User: What surface does this minibinder cover on its target, a Cupriavidus AMP-dependent synthetase/ligase?
Target sequence: MTETLPHAVWIESSGHAAAAMLEVGAHLAIFDGHFPATPIVPGVAQVDWAMALAPQRLPVPPRERFARLDVLKFQGIIRPGARVRLDLEWQPEKLALAFRLSSASGPHASGRIVFRSEHD
Starting binder: DEEEEEYREFLFRLILAILEALKKQGEEAFNQFLPQLFGSPPYRDIVEEALKEFYKENSDKYEIEVEVELLEDFGDEPYEIYRFKLKEKQ

Predicted complex (target, then binder):
């Protein structure tokens, strides 16, 4: 079981902004070994998803240039079977990727991923 | 594999960045995150490494309560789940 990314359907893409609807399948490897624990999507997975999916639509740097996180917030828990909207905005002047995860039940996560310059 | 090692190194740095970001928001935000931190592969053992590093870097400035819960799976070795509660020393 190696699949860690949810199925994503891109619903908007314009300029430096993109949005996808994520289907958080119960089969994802992030839920393996949850016996007897209650399965939830780990916070690290939510940020990792933004990092992994953004390059499909936005000109973000490679993950090796990841430097830090700003304004990170985790809110409502994401459970298996959820459908979650991912909103992304690339801010080239800041070398930053803003992300937001939300669903019908409310906000789940948001933050700004900051990258090093290519010569650091 | 070099790509897998690079990905694991990235995840380690990411998790430390998450812990630092939550620390800056205060103990309530940090403590609320702990249930969401524990999880499944591929993150679990990297999260444990990052928490140990975070603990080493912060135990002189913060009281860190650690609760270790052993989870047993049928036929498999038990594994530890770490729960951290951060409180700044007075």

Advisor: The binder's first helix lies along a largely hydrophobic patch including the target's Val44, Phe66, Leu69 and Leu72, bordered by Asp48 and Arg63. A binder loop reaches the target's Ile30 and Ile40. Every structure and binding outcome here comes from computation rather than experiment.

User: Are the binder swaps Phe33→Leu, Gly39→Ala and Pro42→Glu expected to increase affinity? The old residues respectively touch the target's Phe74, His34 (faintly) and Thr4.

Advisor: No; essentially no change is expected. Leu33 keeps the Phe74 contact, Ala39 reaches the target's Ile40, and Glu42 only grazes the surface. Small gains and losses may cancel.

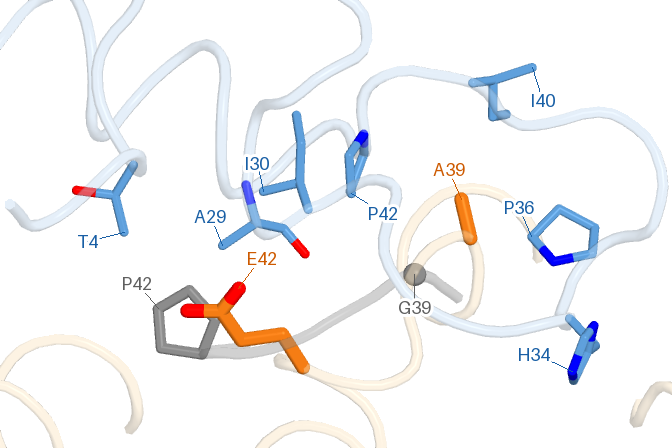
Gly39→Ala and Pro42→Glu near the target's Ile40 and Thr4, with old side chains gray, new ones orange and target residues blue. Dashes in these pictures mark polar contacts in a single prediction; a bond that most other predictions lack is treated as absent in the text.

User: Does a design with Leu11→Val, Leu14→Phe and Gln36→Asp retain less affinity than the start? Leu11 grazes the target's Asp48, Leu14 nestles among its Val44, Val47, Asp48, Phe66 and Leu69, and Gln36 touches its Ile40.

Advisor: Yes, far less is predicted. Phe14 trades the target's Leu69 for Met51, the binder shifts, and its Glu6 loses a salt bridge to the target's Arg63. The ring may fit poorly, though three swaps share the blame.

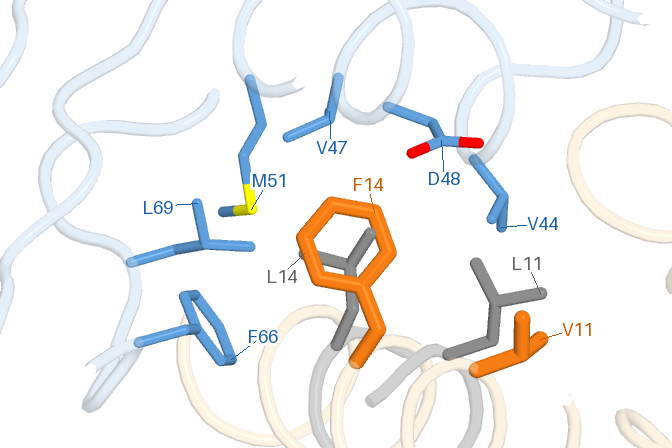
Leu14→Phe and Leu11→Val by the target's Val44, Asp48 and Met51.

User: I'm worried Glu3→Lys, Leu14→Glu and Tyr43→Lys might wreck binding. Should I be? Besides Leu14's contacts, Glu3 skims the target's Arg63, while Tyr43 touches its Ile30, Val44 and Ala45 and hydrogen-bonds to its Asp48.

Advisor: Yes, binding is predicted to worsen greatly, and no reliable placement emerges. Burying Glu14 among hydrophobic groups, beside the target's acidic Asp48, is a plausible cause.

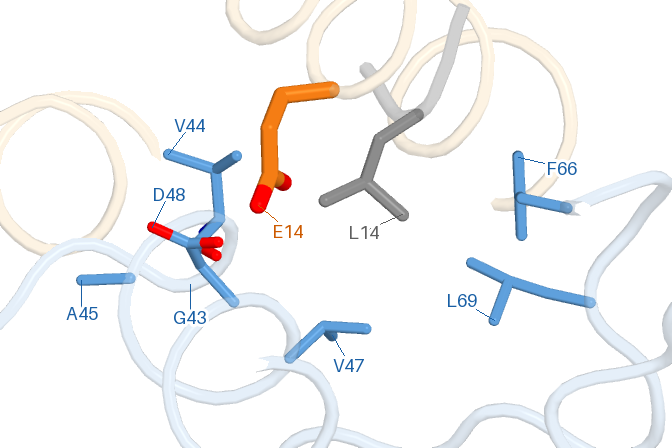
Leu14→Glu overlaid on the earlier pose, near the target's Val47 and Asp48.

User: Any binding penalty from Glu9→Ala and Gln36→Phe? Glu9 has no lasting contact; Gln36 touches the target's Ile40.

Advisor: None is predicted, and no bonus either. Phe36 keeps that contact and adds a backbone hydrogen bond to the target's Gly43, suggesting a tolerant position.

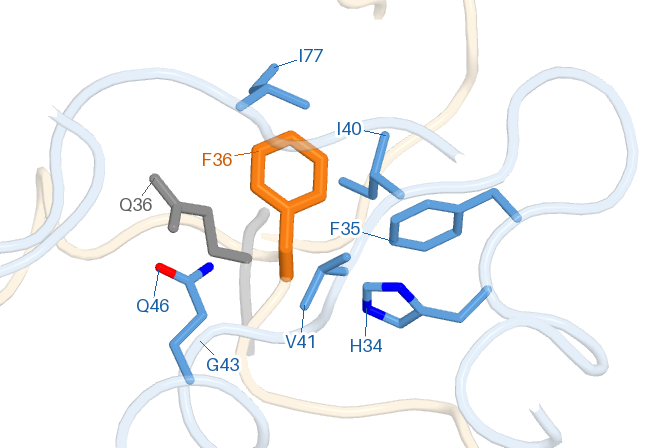
Gln36→Phe beside the target's Ile40 and Gly43.

User: Comment on whether Ser40→Val, Tyr43→Gly and Glu72→Val favour binding. Ser40 hydrogen-bonds to the target's Ile30 backbone, Tyr43 also touches Ile30, and Glu72 has no lasting contact.

Advisor: They disfavour it in the prediction. The binder shifts, Val40 moves against the target's Pro42 and Val44, and Gly43 loses contact. Removing both a hydroxyl and a ring probably loosens the loop's hold.

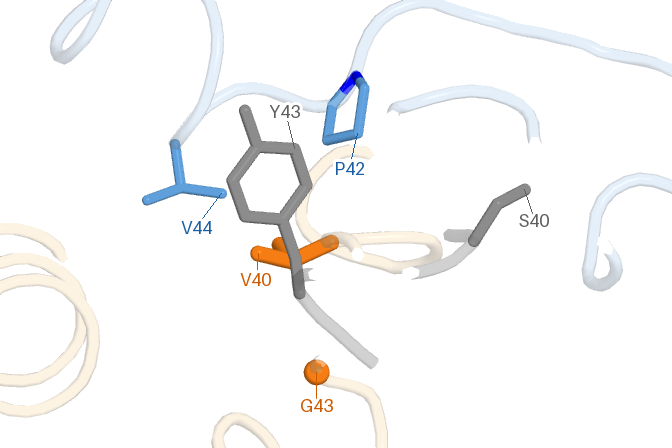
Ser40→Val and Tyr43→Gly, with the old binder overlaid on the new pose, near the target's Pro42 and Val44.

User: Which way does affinity move with Arg13→Val and Ile18→Leu? Arg13 hydrogen-bonds to the target's Phe66 backbone; Ile18 contacts its Val44, Leu69, Leu72 and Phe74.

Advisor: Downward, as modelled. Leu18 keeps the same partners, but Val13's side chain cannot make that hydrogen bond, which may explain the drop.

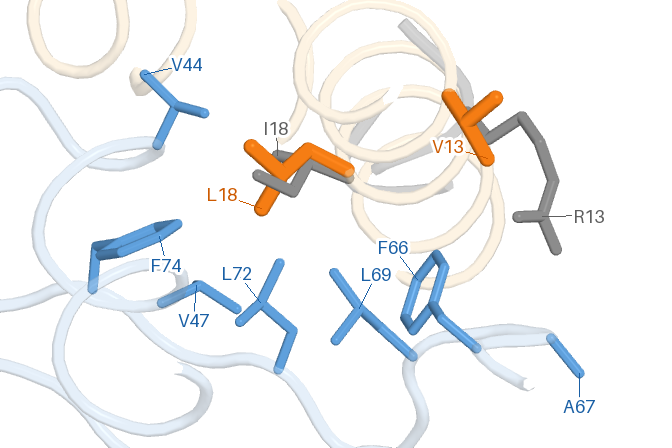
Ile18→Leu and Arg13→Val near the target's Leu72 and Phe66.

User: Are Leu11→Ile, Ile15→Lys and Leu71→Asp expected to increase affinity? Ile15 rests on the target's Val44; Leu11 and Leu71 brush its Asp48 and Pro36.

Advisor: No; a large decrease is expected. Ile11 still brushes Asp48, Asp71 loses contact, and Lys15 brings a charge against hydrophobic Val44, a likely mismatch.

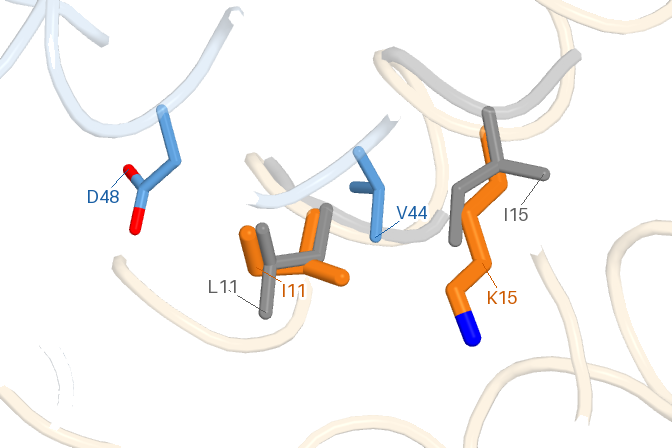
Ile15→Lys and Leu11→Ile by the target's Val44 and Asp48.

User: Does a design with Ile46→Val, Phe74→Lys and Tyr79→Val retain less affinity? Only Tyr79 reaches the target, faintly, at Gly33 and Phe35.

Advisor: No, it is predicted to retain about the same. None of the replacements makes lasting contact, so little seems at stake.

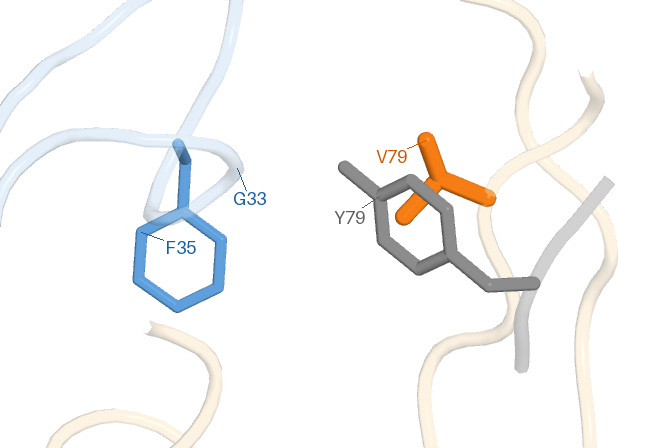
Tyr79→Val near the target's Gly33 and Phe35.

User: Should I worry about Leu14→Tyr and Phe33→Ser? Leu14 occupies the hydrophobic patch, and Phe33 touches the target's Phe74.

Advisor: No, they seem to leave predicted binding alone. Ser33 loses contact and the binder shifts, while Tyr14 hydrogen-bonds to the target's Arg63. That bond, impossible for phenylalanine, may compensate for the ring's bulk.

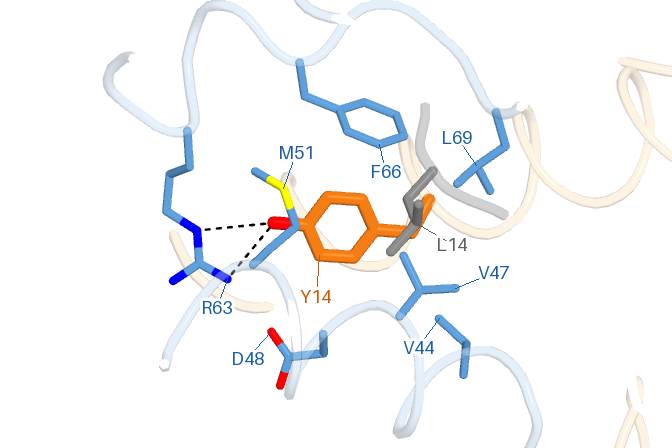
Leu14→Tyr among the target's Met51, Arg63 and Phe66.

User: Any penalty from Phe10→Trp and Tyr43→Gln? Phe10 contacts the target's Met51, Arg63 and Phe66; Tyr43 hydrogen-bonds to its Asp48.

Advisor: Neither penalty nor bonus is predicted. In a shifted pose, Trp10 keeps those partners and hydrogen-bonds to Asp48, perhaps offsetting Gln43's slight contact with the target.

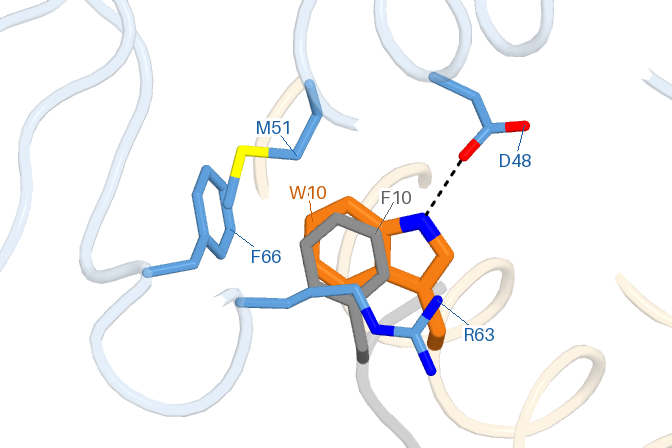
Phe10→Trp beside the target's Asp48, Met51, Arg63 and Phe66.

User: Comment on whether Pro41→Lys, Glu67→Ser and Leu71→Tyr favour binding. Pro41 skims the target's Ala29, Ile30 and Asp32, Leu71 skims its Pro36, and Glu67 has no lasting contact.

Advisor: They favour it in the prediction, and all three carry forward as the best design so far. Tyr71 settles against Pro36, and Lys41 forms a backbone hydrogen bond with Asp32. Unlike proline, lysine has a backbone NH to donate, which may help.

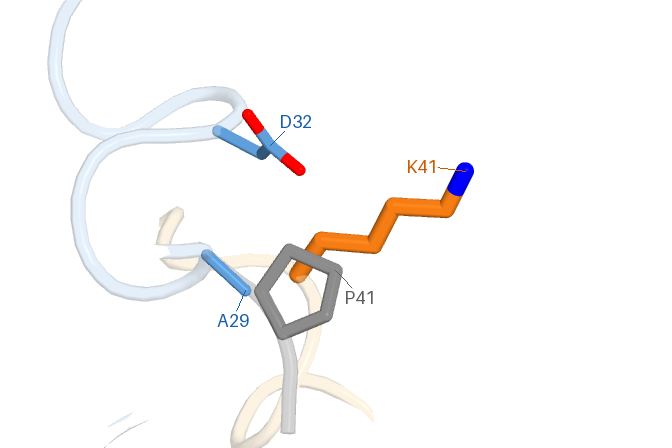
Pro41→Lys near the target's Ala29 and Asp32.

User: Which way does affinity move from there with Leu11→Glu and Pro35→Gly? Leu11 grazes the target's Asp48; Pro35 grazes its His34 and Phe35.

Advisor: Sharply downward, as modelled. Gly35's backbone hydrogen-bonds to His34, but Glu11 sits near Asp48, where like charges probably repel. The binder's Glu6 also loses its salt bridge.

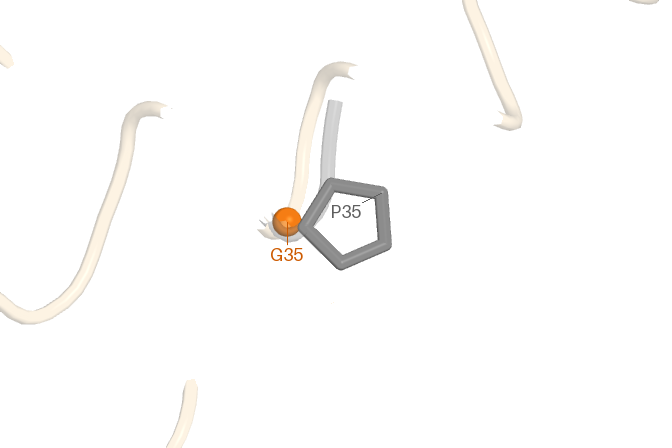
Pro35→Gly, with no target residue near enough to draw.

User: Are Leu11→Lys and Arg13→Gln expected to increase affinity? Leu11 grazes the target's Asp48, and Arg13 now hydrogen-bonds to its Glu64 and Phe66 backbones.

Advisor: No; a decrease is expected. Lys11 finds no lasting partner, and Gln13 touches Phe66 without those bonds. As with valine, losing arginine's long reach may matter.

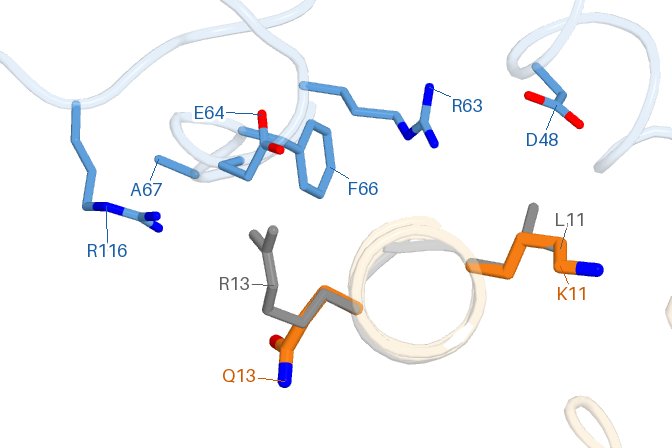
Arg13→Gln and Leu11→Lys near the target's Glu64, Phe66 and Asp48.

User: Does a design with Glu3→Asp, Tyr71→Asn and Arg83→Glu retain less affinity than the best design so far? Glu3 skims the target's Arg63, Tyr71 touches its Pro36, and Arg83 has no lasting contact.

Advisor: No, about the same is predicted. Asp3 still skims Arg63, while Asn71 loses contact, suggesting Tyr71 contributes little to the earlier gain.

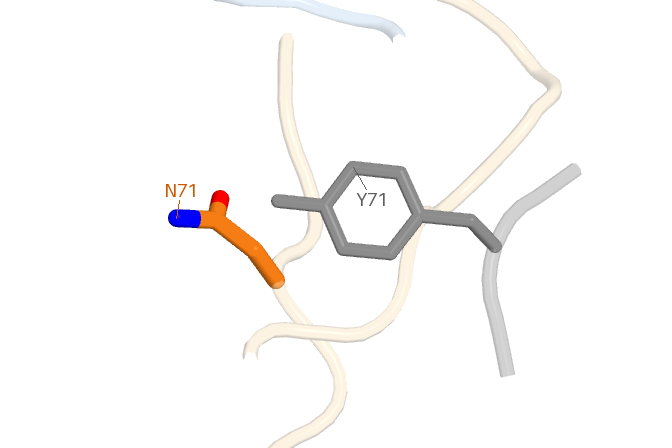
Tyr71→Asn, with the old binder overlaid on the new pose and no target residue near enough to draw.

User: Might Tyr7→Phe, Leu14→Phe and Tyr71→Met wreck binding? Tyr7 hydrogen-bonds to the target's Asp48, Leu14 fills the hydrophobic patch, and Tyr71 touches the target's Pro36.

Advisor: Yes, binding is predicted to worsen greatly. Phe7 lacks the hydroxyl for that bond, Met71 loses contact, and Phe14 loses the target's Val44 and Leu69. Both helix swaps are plausible culprits.

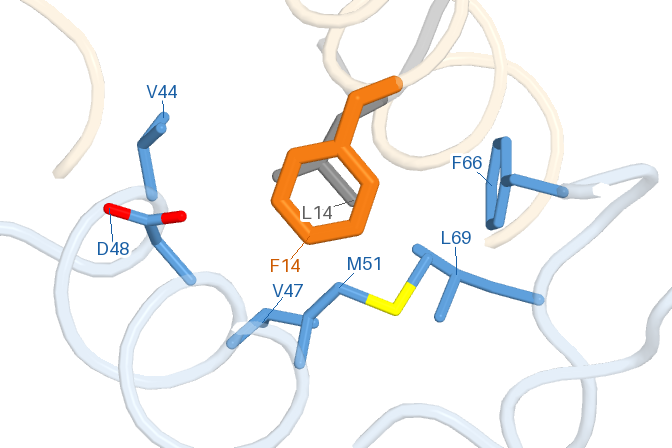
Leu14→Phe among the target's Val44, Val47, Phe66 and Leu69.

User: Any penalty from Val47→Gly and Tyr79→Val? The binder's Val47 has no lasting contact; Tyr79 now rests on the target's Gly33.

Advisor: None; a bonus is predicted, and both carry forward into the best design so far. Gly47 makes no lasting contact, Val79 only grazes Gly33, and the binder's Ile18 gains the target's Phe74. These contacts don't clearly explain the improvement.

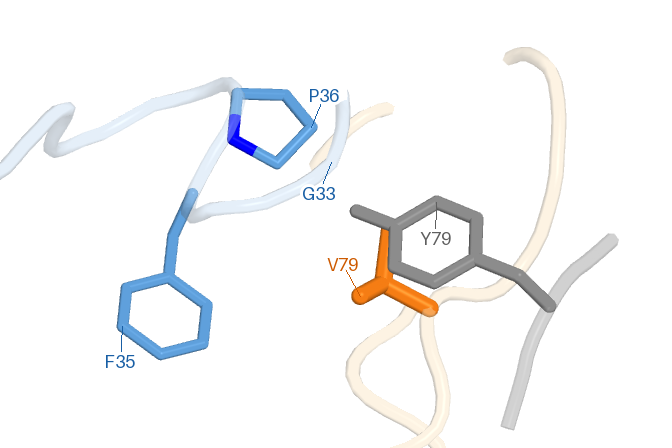
Tyr79→Val, with the old binder overlaid on the new pose, near the target's Gly33 and Phe35.

User: Comment on whether Leu14→Phe and Tyr43→Trp favour binding. Leu14 contacts the target's Val44, Val47, Asp48 and Phe66; Tyr43 contacts its Ile30, Pro42, Val44 and Ala45.

Advisor: They strongly disfavour it in the prediction. Phe14 keeps those partners and Trp43 reaches the target's Thr4 and Asp48, but the binder's Tyr7 loses its hydrogen bond to Asp48. The larger rings may crowd it out.

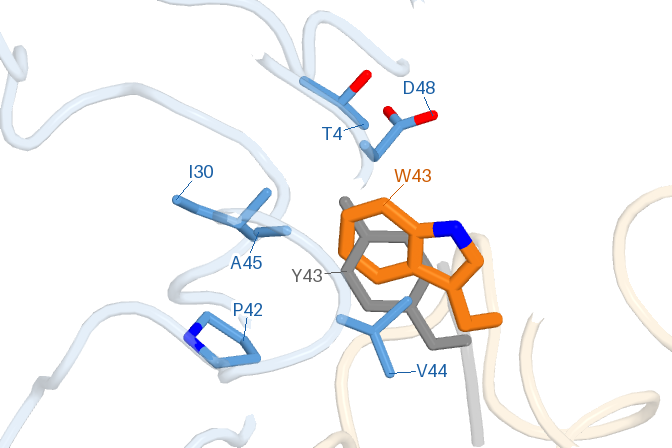
Tyr43→Trp near the target's Thr4, Ile30 and Asp48.

User: Which design is best overall?

Advisor: The one carrying Pro41→Lys, Val47→Gly, Glu67→Ser, Leu71→Tyr and Tyr79→Val. Its modelled interface is confident, and its predicted binding is far better than the start's.
Final binder: DEEEEEYREFLFRLILAILEALKKQGEEAFNQFLPQLFGSKPYRDIGEEALKEFYKENSDKYEIEVSVELYEDFGDEPVEIYRFKLKEKQ

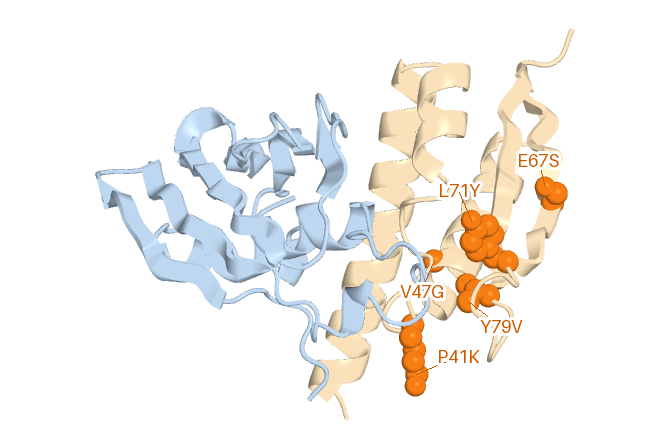
The final complex, with the target pale blue, the binder pale orange and side chains changed from the start as orange spheres.

User: What does this target want from a binder?

Advisor: The predictions favour a helix with hydrophobic Phe10, Leu14, Ile15 and Ile18 covering the patch around the target's Val44 and Phe66. Polar partners line its edge: the binder's Glu6 pairs with the target's Arg63, Tyr7 with Asp48, and Arg13 with the Phe66 backbone. In the binder's loop, the predictions favour Ser40 bonding to the target's Ile30, a non-proline residue at 41 bonding to its Asp32, and Tyr43 covering its Val44 and Ala45.

Since swaps come in groups, individual blame remains an inference. Still, the predictions argue against charge at binder positions 14 and 15, phenylalanine at 14, and shortening Arg13. Leu11 also seems worth keeping despite its faint contact, since every design replacing it is predicted to bind worse.